Engineer: The target is a SiaC family regulatory phosphoprotein domain-containing protein from Bacteroidota.

Target sequence: MRKLTYDETPDSLEVTLDKEKSRFEFYGKSLPENCNDFFNPILDWFTEYMKEPNKETIVTFKLDYFNTSSSKKLLEIFFRLQEIHKQKKNVMINWYYQKEDDDMKESGEAFAEMVVIPFKIIPY

Starting binder: MKKKKKKKKNKSKEEEIEEYLDEAFKEFQNMIEGKRKGKGHVSKEIKKKVIKLAEELIKILLN

This is the structural model for those sequences.
């Protein structure tokens, strides 16, 4: 499966999706000018990945901020990750939040309660 | 939904996916609002609904 990488910009996430090295990482701020254009390749990547996932999939989110349209795309990612869980393969979300960022903590807790995937909600 | 004969046959796969996503996202917003009002955790009913919506969305994506 081909690796997908995006370099961080002030308004969009750094992304690394690498099946061979088991790296699934999202960093930075998500305010993309066109949310569909930014996220659709990521969603397509996970749609293919979930058909033959690795034995263990740990996805890391360390976001400084994300807007409402990005929240919906995150749900679409989580729904695809739930298919991995349904296949009896390990999947987990590491959700990092800065200790002062109550909104980011609340968002992670809400996502964790919404879906069946285990979340670790990690202060830093 | 009884409207499968018209809406589902006339709707694209992408439109059906979007309808399920919109409903799931509405429930997410309700959870956030509830937490900010001090109502605590998501109800089991909301979680069950979201799981069902996710299953239908994925079924559509794979078909």
């Amino acid at each position: 499966m081909r690796k997908l990488t995006y370099d961080e910009t002030p308004d969009s996430l750094e992304v690394t999706l690498d099946k061979e090295k088991s790296r699934f990482e999202f960093y930075g701020k998500s305010l993309p000018e066109n949310c569909n254009d930014f996220f659709n390749p990521i969603l397509d990547w996970f749609t293919e990945y979930m058909k033959e996932p690795n034995k263990e999939t740990i996805v890391t989110f360390k976001l400084d901020y994300f807007n409402t349209s990005s929240s919906k795309k995150l749900l679409e990612i989580f729904f695809r990750l739930q298919e991995i869980h349904k296949q009896k393969k390990n999947v987990m979300i590491n959700w990092y939040y800065q200790k002062e960022d109550d909104d980011m903590k609340e968002s992670g807790e809400a996502f964790a309660e919404m879906v069946v995937i285990p979340f670790k909600i990690i202060p830093y | 939904m009884k409207k499968k004969k018209k809406k589902k046959k006339n709707k694209s796969k992408e439109e059906e996916i979007e309808e399920y996503l919109d409903e799931a996202f509405k429930e997410f917003q309700n959870m956030i609002e509830g937490k900010r009002k001090g109502k605590g955790h998501v109800s089991k009913e909301i979680k069950k609904k979201v799981i069902k919506l996710a299953e239908e969305l994925i079924k559509i994506l794979l078909n």

Analyst: All structures and binding outcomes here are computed rather than measured.

Engineer: What does H41K/L61A do to the starting binder?

Analyst: It underperforms in silico, so the start remains our template. Loop residue H41 hydrogen-bonds to the target's E113, and L61, in helix 2, rests against the target's R80. The variant has no reliable pose, and neither substitution can be singled out.

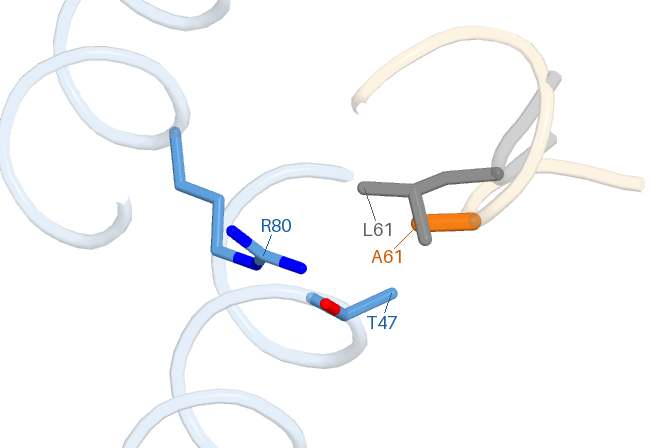
Binder substitution L61A near target T47 and R80, with the old side chain gray, the new one orange and target residues blue. These views use one predicted model apiece and draw its polar contacts as dashes; the discussion ignores those that don't recur across predictions.

Engineer: And I51Q, in helix 2?

Analyst: This outperforms the template by a wide margin in silico and replaces it. Isoleucine only packs against the target's V116. Glutamine keeps that contact and adds hydrogen bonds to the target's Q82 and M114 backbone. Its amide apparently reaches polar partners that a hydrocarbon cannot use.

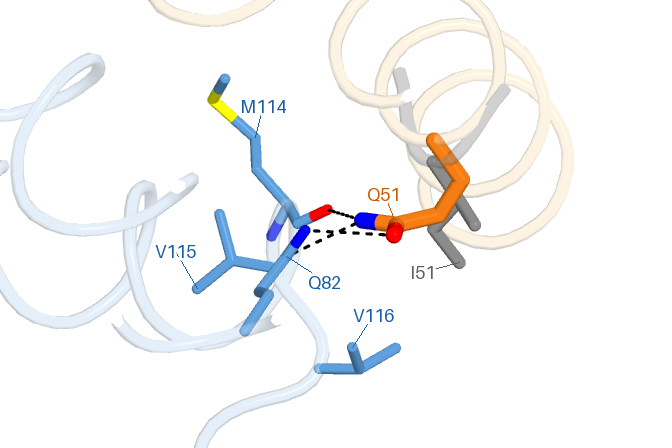
Binder substitution I51Q with target Q82, M114, V115 and V116.

Engineer: How does I32H fare in helix 1?

Analyst: It is predicted to be damaging. Isoleucine sits against the target's A110, which histidine only grazes, and binder K35 loses contact with target E109. A flat, rigid ring may fit this spot poorly.

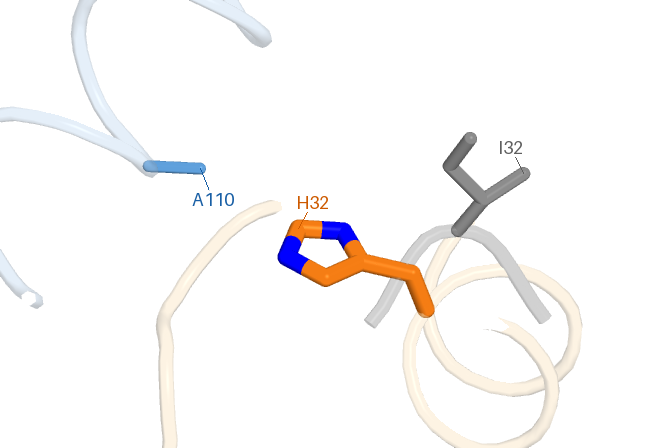
Binder substitution I32H beside target A110.

Engineer: What about L61Q?

Analyst: The variant underperforms badly in silico. In the template, L61 just brushes the target's R80, and with glutamine no dependable pose emerges. A polar amide may be unwelcome here, but so faint a contact doesn't explain so large a drop.

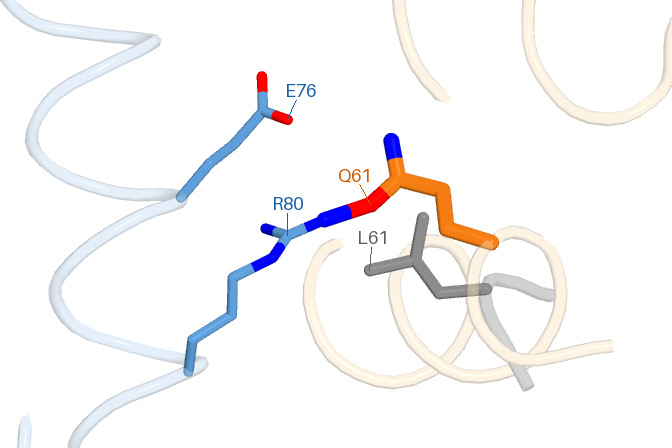
Binder substitution L61Q near target E76 and R80.

Engineer: Suppose we reverse a charge in helix 1 with E18K.

Analyst: The prediction is that this is damaging. E18 forms a salt bridge with the target's K72, whereas lysine finds no lasting partner. Losing that charge pair is the likely cost, though binder M31 and K35 also lose contacts while V42 gains some.

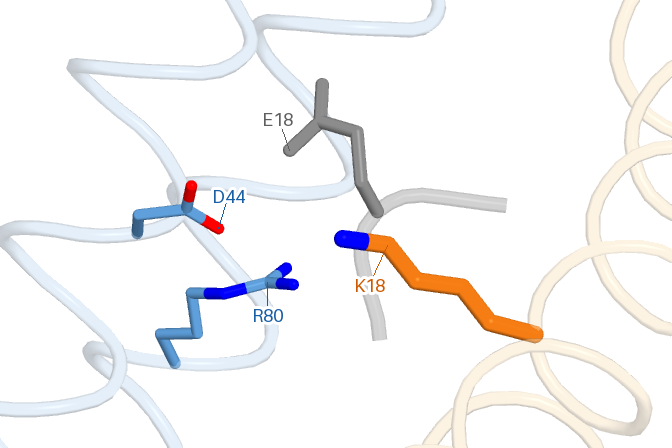
Binder substitution E18K with target D44 and R80.

Engineer: What happens with K47L/Q51T?

Analyst: The pair is predicted to be severely damaging, and no pose can be trusted. Binder K47 only skims the target's E113 through V116, while Q51 hydrogen-bonds to target Q82 and M114. Threonine may be too short to make those bonds, but the leucine could also be responsible.

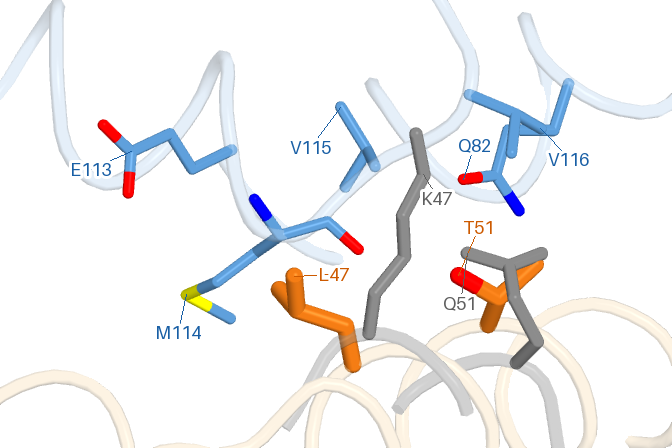
Binder substitutions K47L/Q51T overlaid on the template's pose, with target Q82 and E113 through V116.

Engineer: And K47R/L57K, both in helix 2?

Analyst: They underperform heavily in silico. R47 gains a hydrogen bond to the target's E113 backbone and packs on its M114. K57 trades leucine's contact with target F79 for a salt bridge to E76, but lies near the target's positive R80. Binder L21, A24 and F25 each lose a contact. Repulsion and lost packing may outweigh the new bonds, though the substitutions aren't separated.

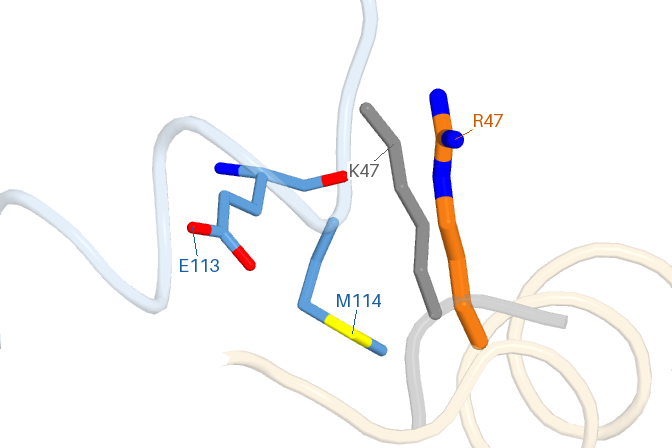
Binder substitution K47R with target E113 and M114.

Engineer: What does F25H do in helix 1?

Analyst: It is predicted to be advantageous and becomes the template. Phenylalanine lies against the target's T68, S71 and K72. Histidine keeps those contacts, reaches target L75 and hydrogen-bonds to S71. This partly polar patch may prefer something smaller and less greasy than a phenyl ring.

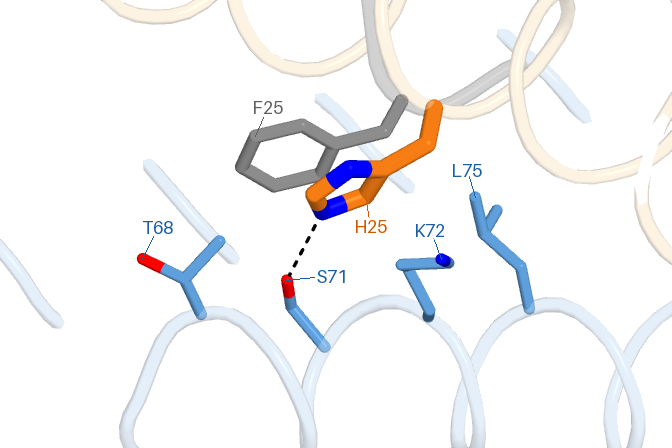
Binder substitution F25H with target T68, S71, K72 and L75.

Engineer: How about shortening two leucines with L57V/L61A?

Analyst: This variant outperforms the template in silico, and both substitutions carry forward. V57 packs against the target's F79, which L57 by now only brushes, while A61 gives up most contact with target R80. Binder E14 gains a hydrogen bond to target N40, and A24 and H25 lose some packing. The helices may settle differently, but neither substitution can take the credit alone.

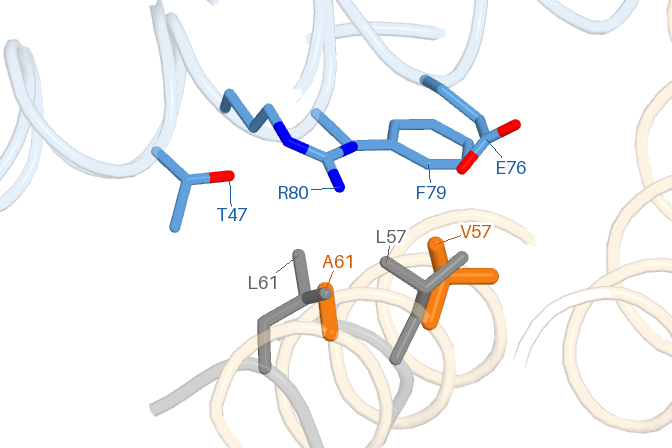
Binder substitutions L57V/L61A with target T47, E76, F79 and R80.

Engineer: What is the outcome for L21F/I58L?

Analyst: In silico, it underperforms by a large margin. In helix 1, L21 touches the target's E76, and phenylalanine extends to its K72, L75 and F79. In helix 2, L58 meets target F79, R80 and E83, just as isoleucine does. The contacts don't explain the loss, and touching more residues is evidently no guarantee.

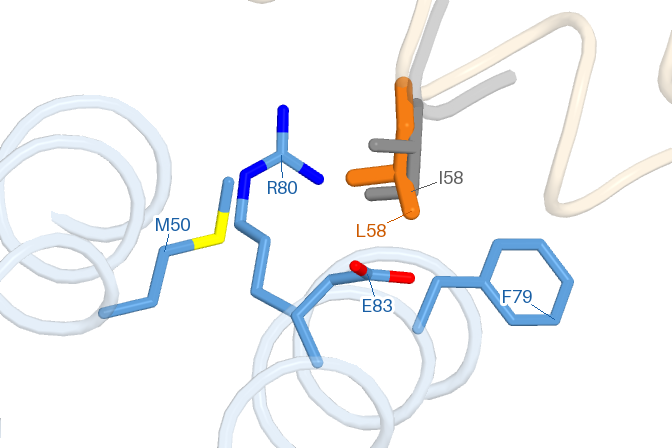
Binder substitution I58L with target M50, F79, R80 and E83.

Engineer: And H41R, in the loop?

Analyst: It is predicted to be tolerated, with no gain, so the template stays. In this background, neither histidine nor arginine holds a steady contact with the target, which probably explains the indifference.

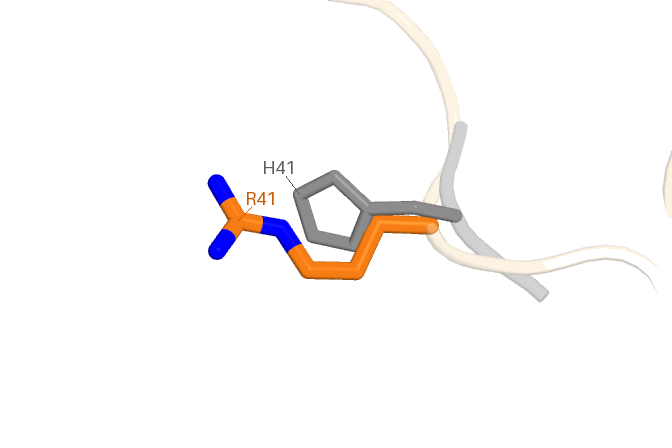
Binder substitution H41R, with no target residue close enough to show.

Engineer: What comes of L21M/K35R/G40K?

Analyst: The trio is predicted to be advantageous and makes the new template. M21 spreads from the target's E76 onto K72, L75 and F79, the residues phenylalanine reached, and its flexible chain may fit them more easily. R35, in helix 1, turns lysine's packing on target E109 into a salt bridge and also lies against E106 and A110. In the loop, K40 grazes target E113, where glycine had no stable contact. Binder Q51 loses its backbone bond and V57 its packing. The gain belongs to the set as a whole.

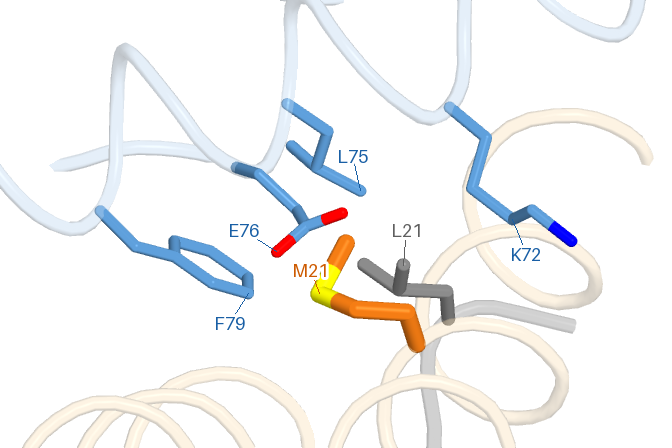
Binder substitution L21M with target K72, L75, E76 and F79.

Engineer: Does K2S, near the N terminus, change anything?

Analyst: The prediction is essentially level, and we keep the template. Neither lysine nor serine engages the target from here, so the lost charge seems unimportant.

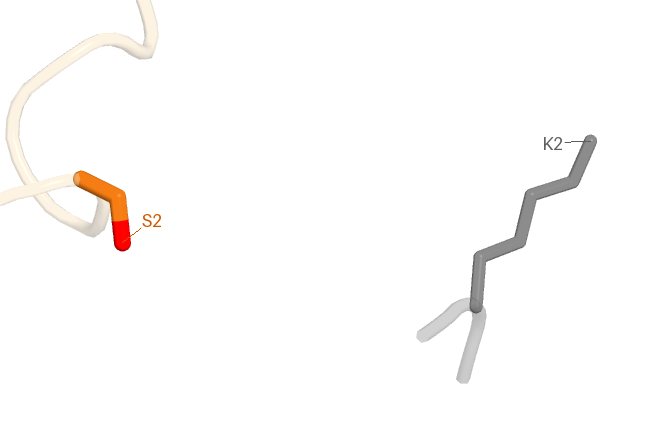
Binder substitution K2S, with no target residue in range.

Engineer: What about I58A?

Analyst: It is tolerated in silico but not adopted. Isoleucine touches the target's M50, F79, R80 and E83, and alanine keeps only E83. Binder Q51 regains its hydrogen bond to the target's M114 backbone, which may compensate. The broad packing at 58 appears dispensable.

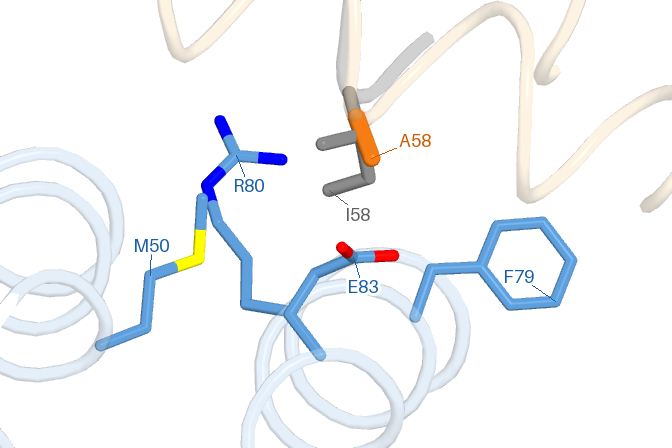
Binder substitution I58A with target M50, F79, R80 and E83.

Engineer: And E27Y/I32L, in helix 1?

Analyst: The variant ties with the template in silico, so the template stands. Tyrosine, like glutamate, hardly reaches the target's M114. L32 preserves the contact with target A110 and adds E106, so this looks like an even exchange of aliphatic chains.

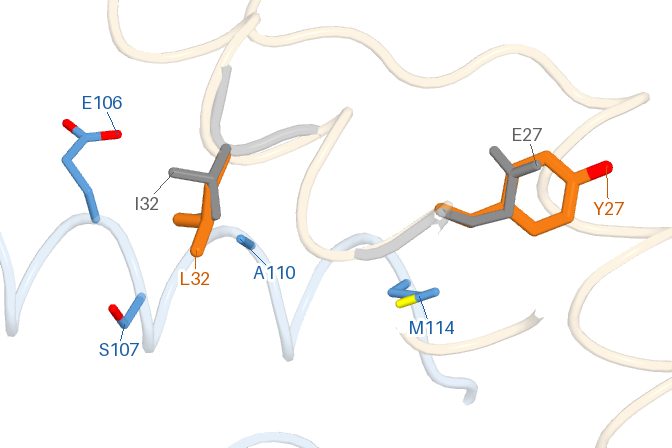
Binder substitutions E27Y/I32L with target E106, S107, A110 and M114.

Engineer: What if H25G removes that side chain altogether?

Analyst: It is predicted to be tolerated, without displacing the template. Glycine loses the hydrogen bond to the target's S71 and only skims its K72 and L75. Binder F28, however, gains contacts with target F66, S71 and S107, perhaps filling in. Histidine's earlier advantage may therefore owe as much to shedding phenylalanine as to its hydrogen bond.

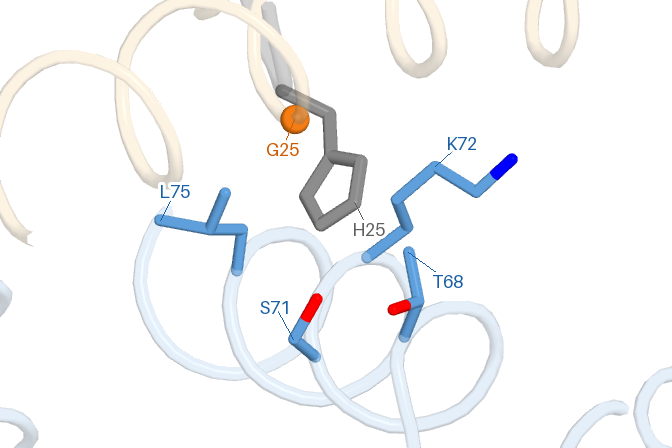
Binder substitution H25G with target T68, S71, K72 and L75.

Engineer: How does I32E compare?

Analyst: It comes out about even in silico, and I32 stays. Glutamate swaps packing on the target's A110 for a hydrogen bond to its S107. Polarity alone, then, probably isn't why histidine did poorly here.

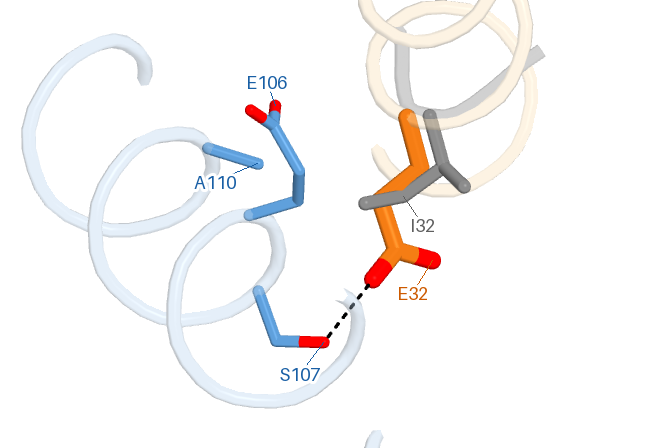
Binder substitution I32E with target E106, S107 and A110.

Engineer: What does A24S/R35V/Q51Y do?

Analyst: It is predicted to be very damaging. S24, in helix 1, loses alanine's contact with the target's F79. V35 still touches target E106 but loses A110 and the E109 salt bridge. Y51 makes neither glutamine's bond to target Q82 nor its contact with V116. The bridge from binder E18 to target K72 also goes. Any of these losses could contribute.

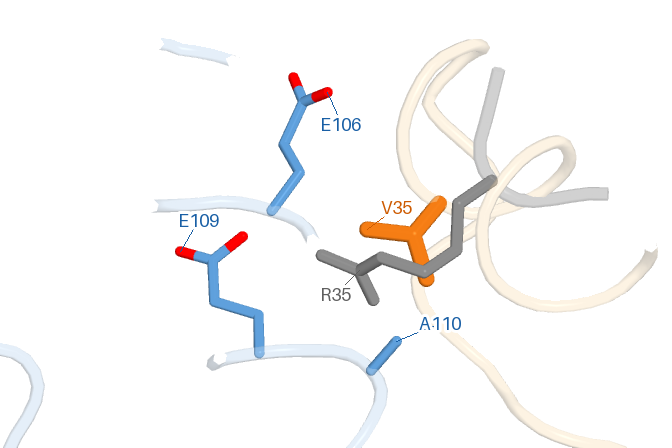
Binder substitution R35V with target E106, E109 and A110.

Engineer: And restoring leucine with A61L?

Analyst: The change is predicted to be neutral, leaving the template in place. Leucine packs against the target's T47, M50 and R80, where alanine only brushes T47 and R80, but binder M21 and I58 each lose a contact. This hints that L57V drove the earlier paired gain, although the background has since changed.

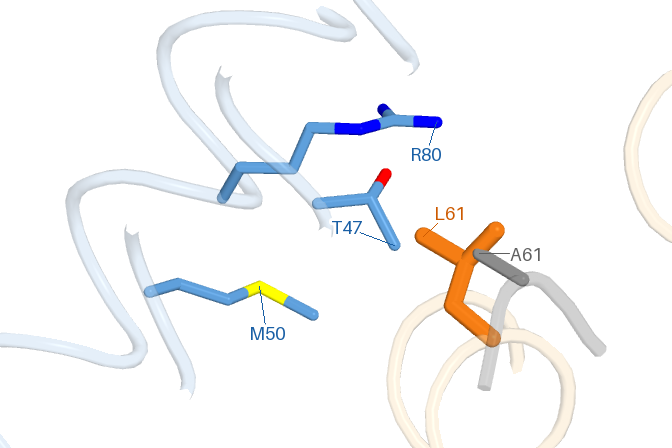
Binder substitution A61L with target T47, M50 and R80.

Engineer: Which design is best overall?

Analyst: The one carrying L21M/F25H/K35R/G40K/I51Q/L57V/L61A. It far outperforms the start in silico, and its interface is predicted with confidence.

Final sequence: MKKKKKKKKNKSKEEEIEEYMDEAHKEFQNMIEGRRKGKKHVSKEIKKKVQKLAEEVIKIALN

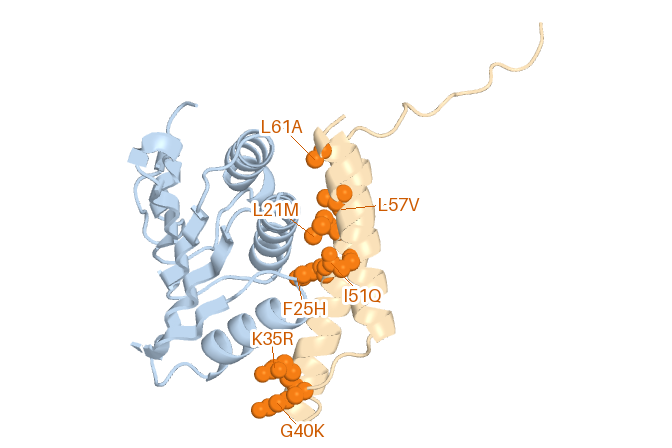
The final complex, with the target pale blue, the binder pale orange and side chains that differ from the start as orange spheres.

Engineer: So what does this target want from a binder?

Analyst: The predictions favor a nonpolar core with well-placed polar partners around it. Binder M21, A24, V50 and A54 cover the target's F79, while binder F28 and M31 cover its A110 and M114. Most of these are never varied alone, so their role is inferred from contacts.

The clearest single gain is glutamine at binder position 51, reaching the target's Q82. The predictions also favor an acid at 18 for target K72, and histidine over phenylalanine at 25. Methionine at 21, valine at 57 and arginine at 35, opposite target E109, have support only in combinations. There is latitude at binder positions 2 and 41, position 58 accepts alanine, 32 accepts leucine or glutamate, and 61 takes alanine or leucine.

The predictions argue against lysine at 18, histidine at 32 and glutamine at 61. With less certainty, they also disfavor replacing Q51, putting a positive charge at 57 beside the target's R80, and combining F21 with L58.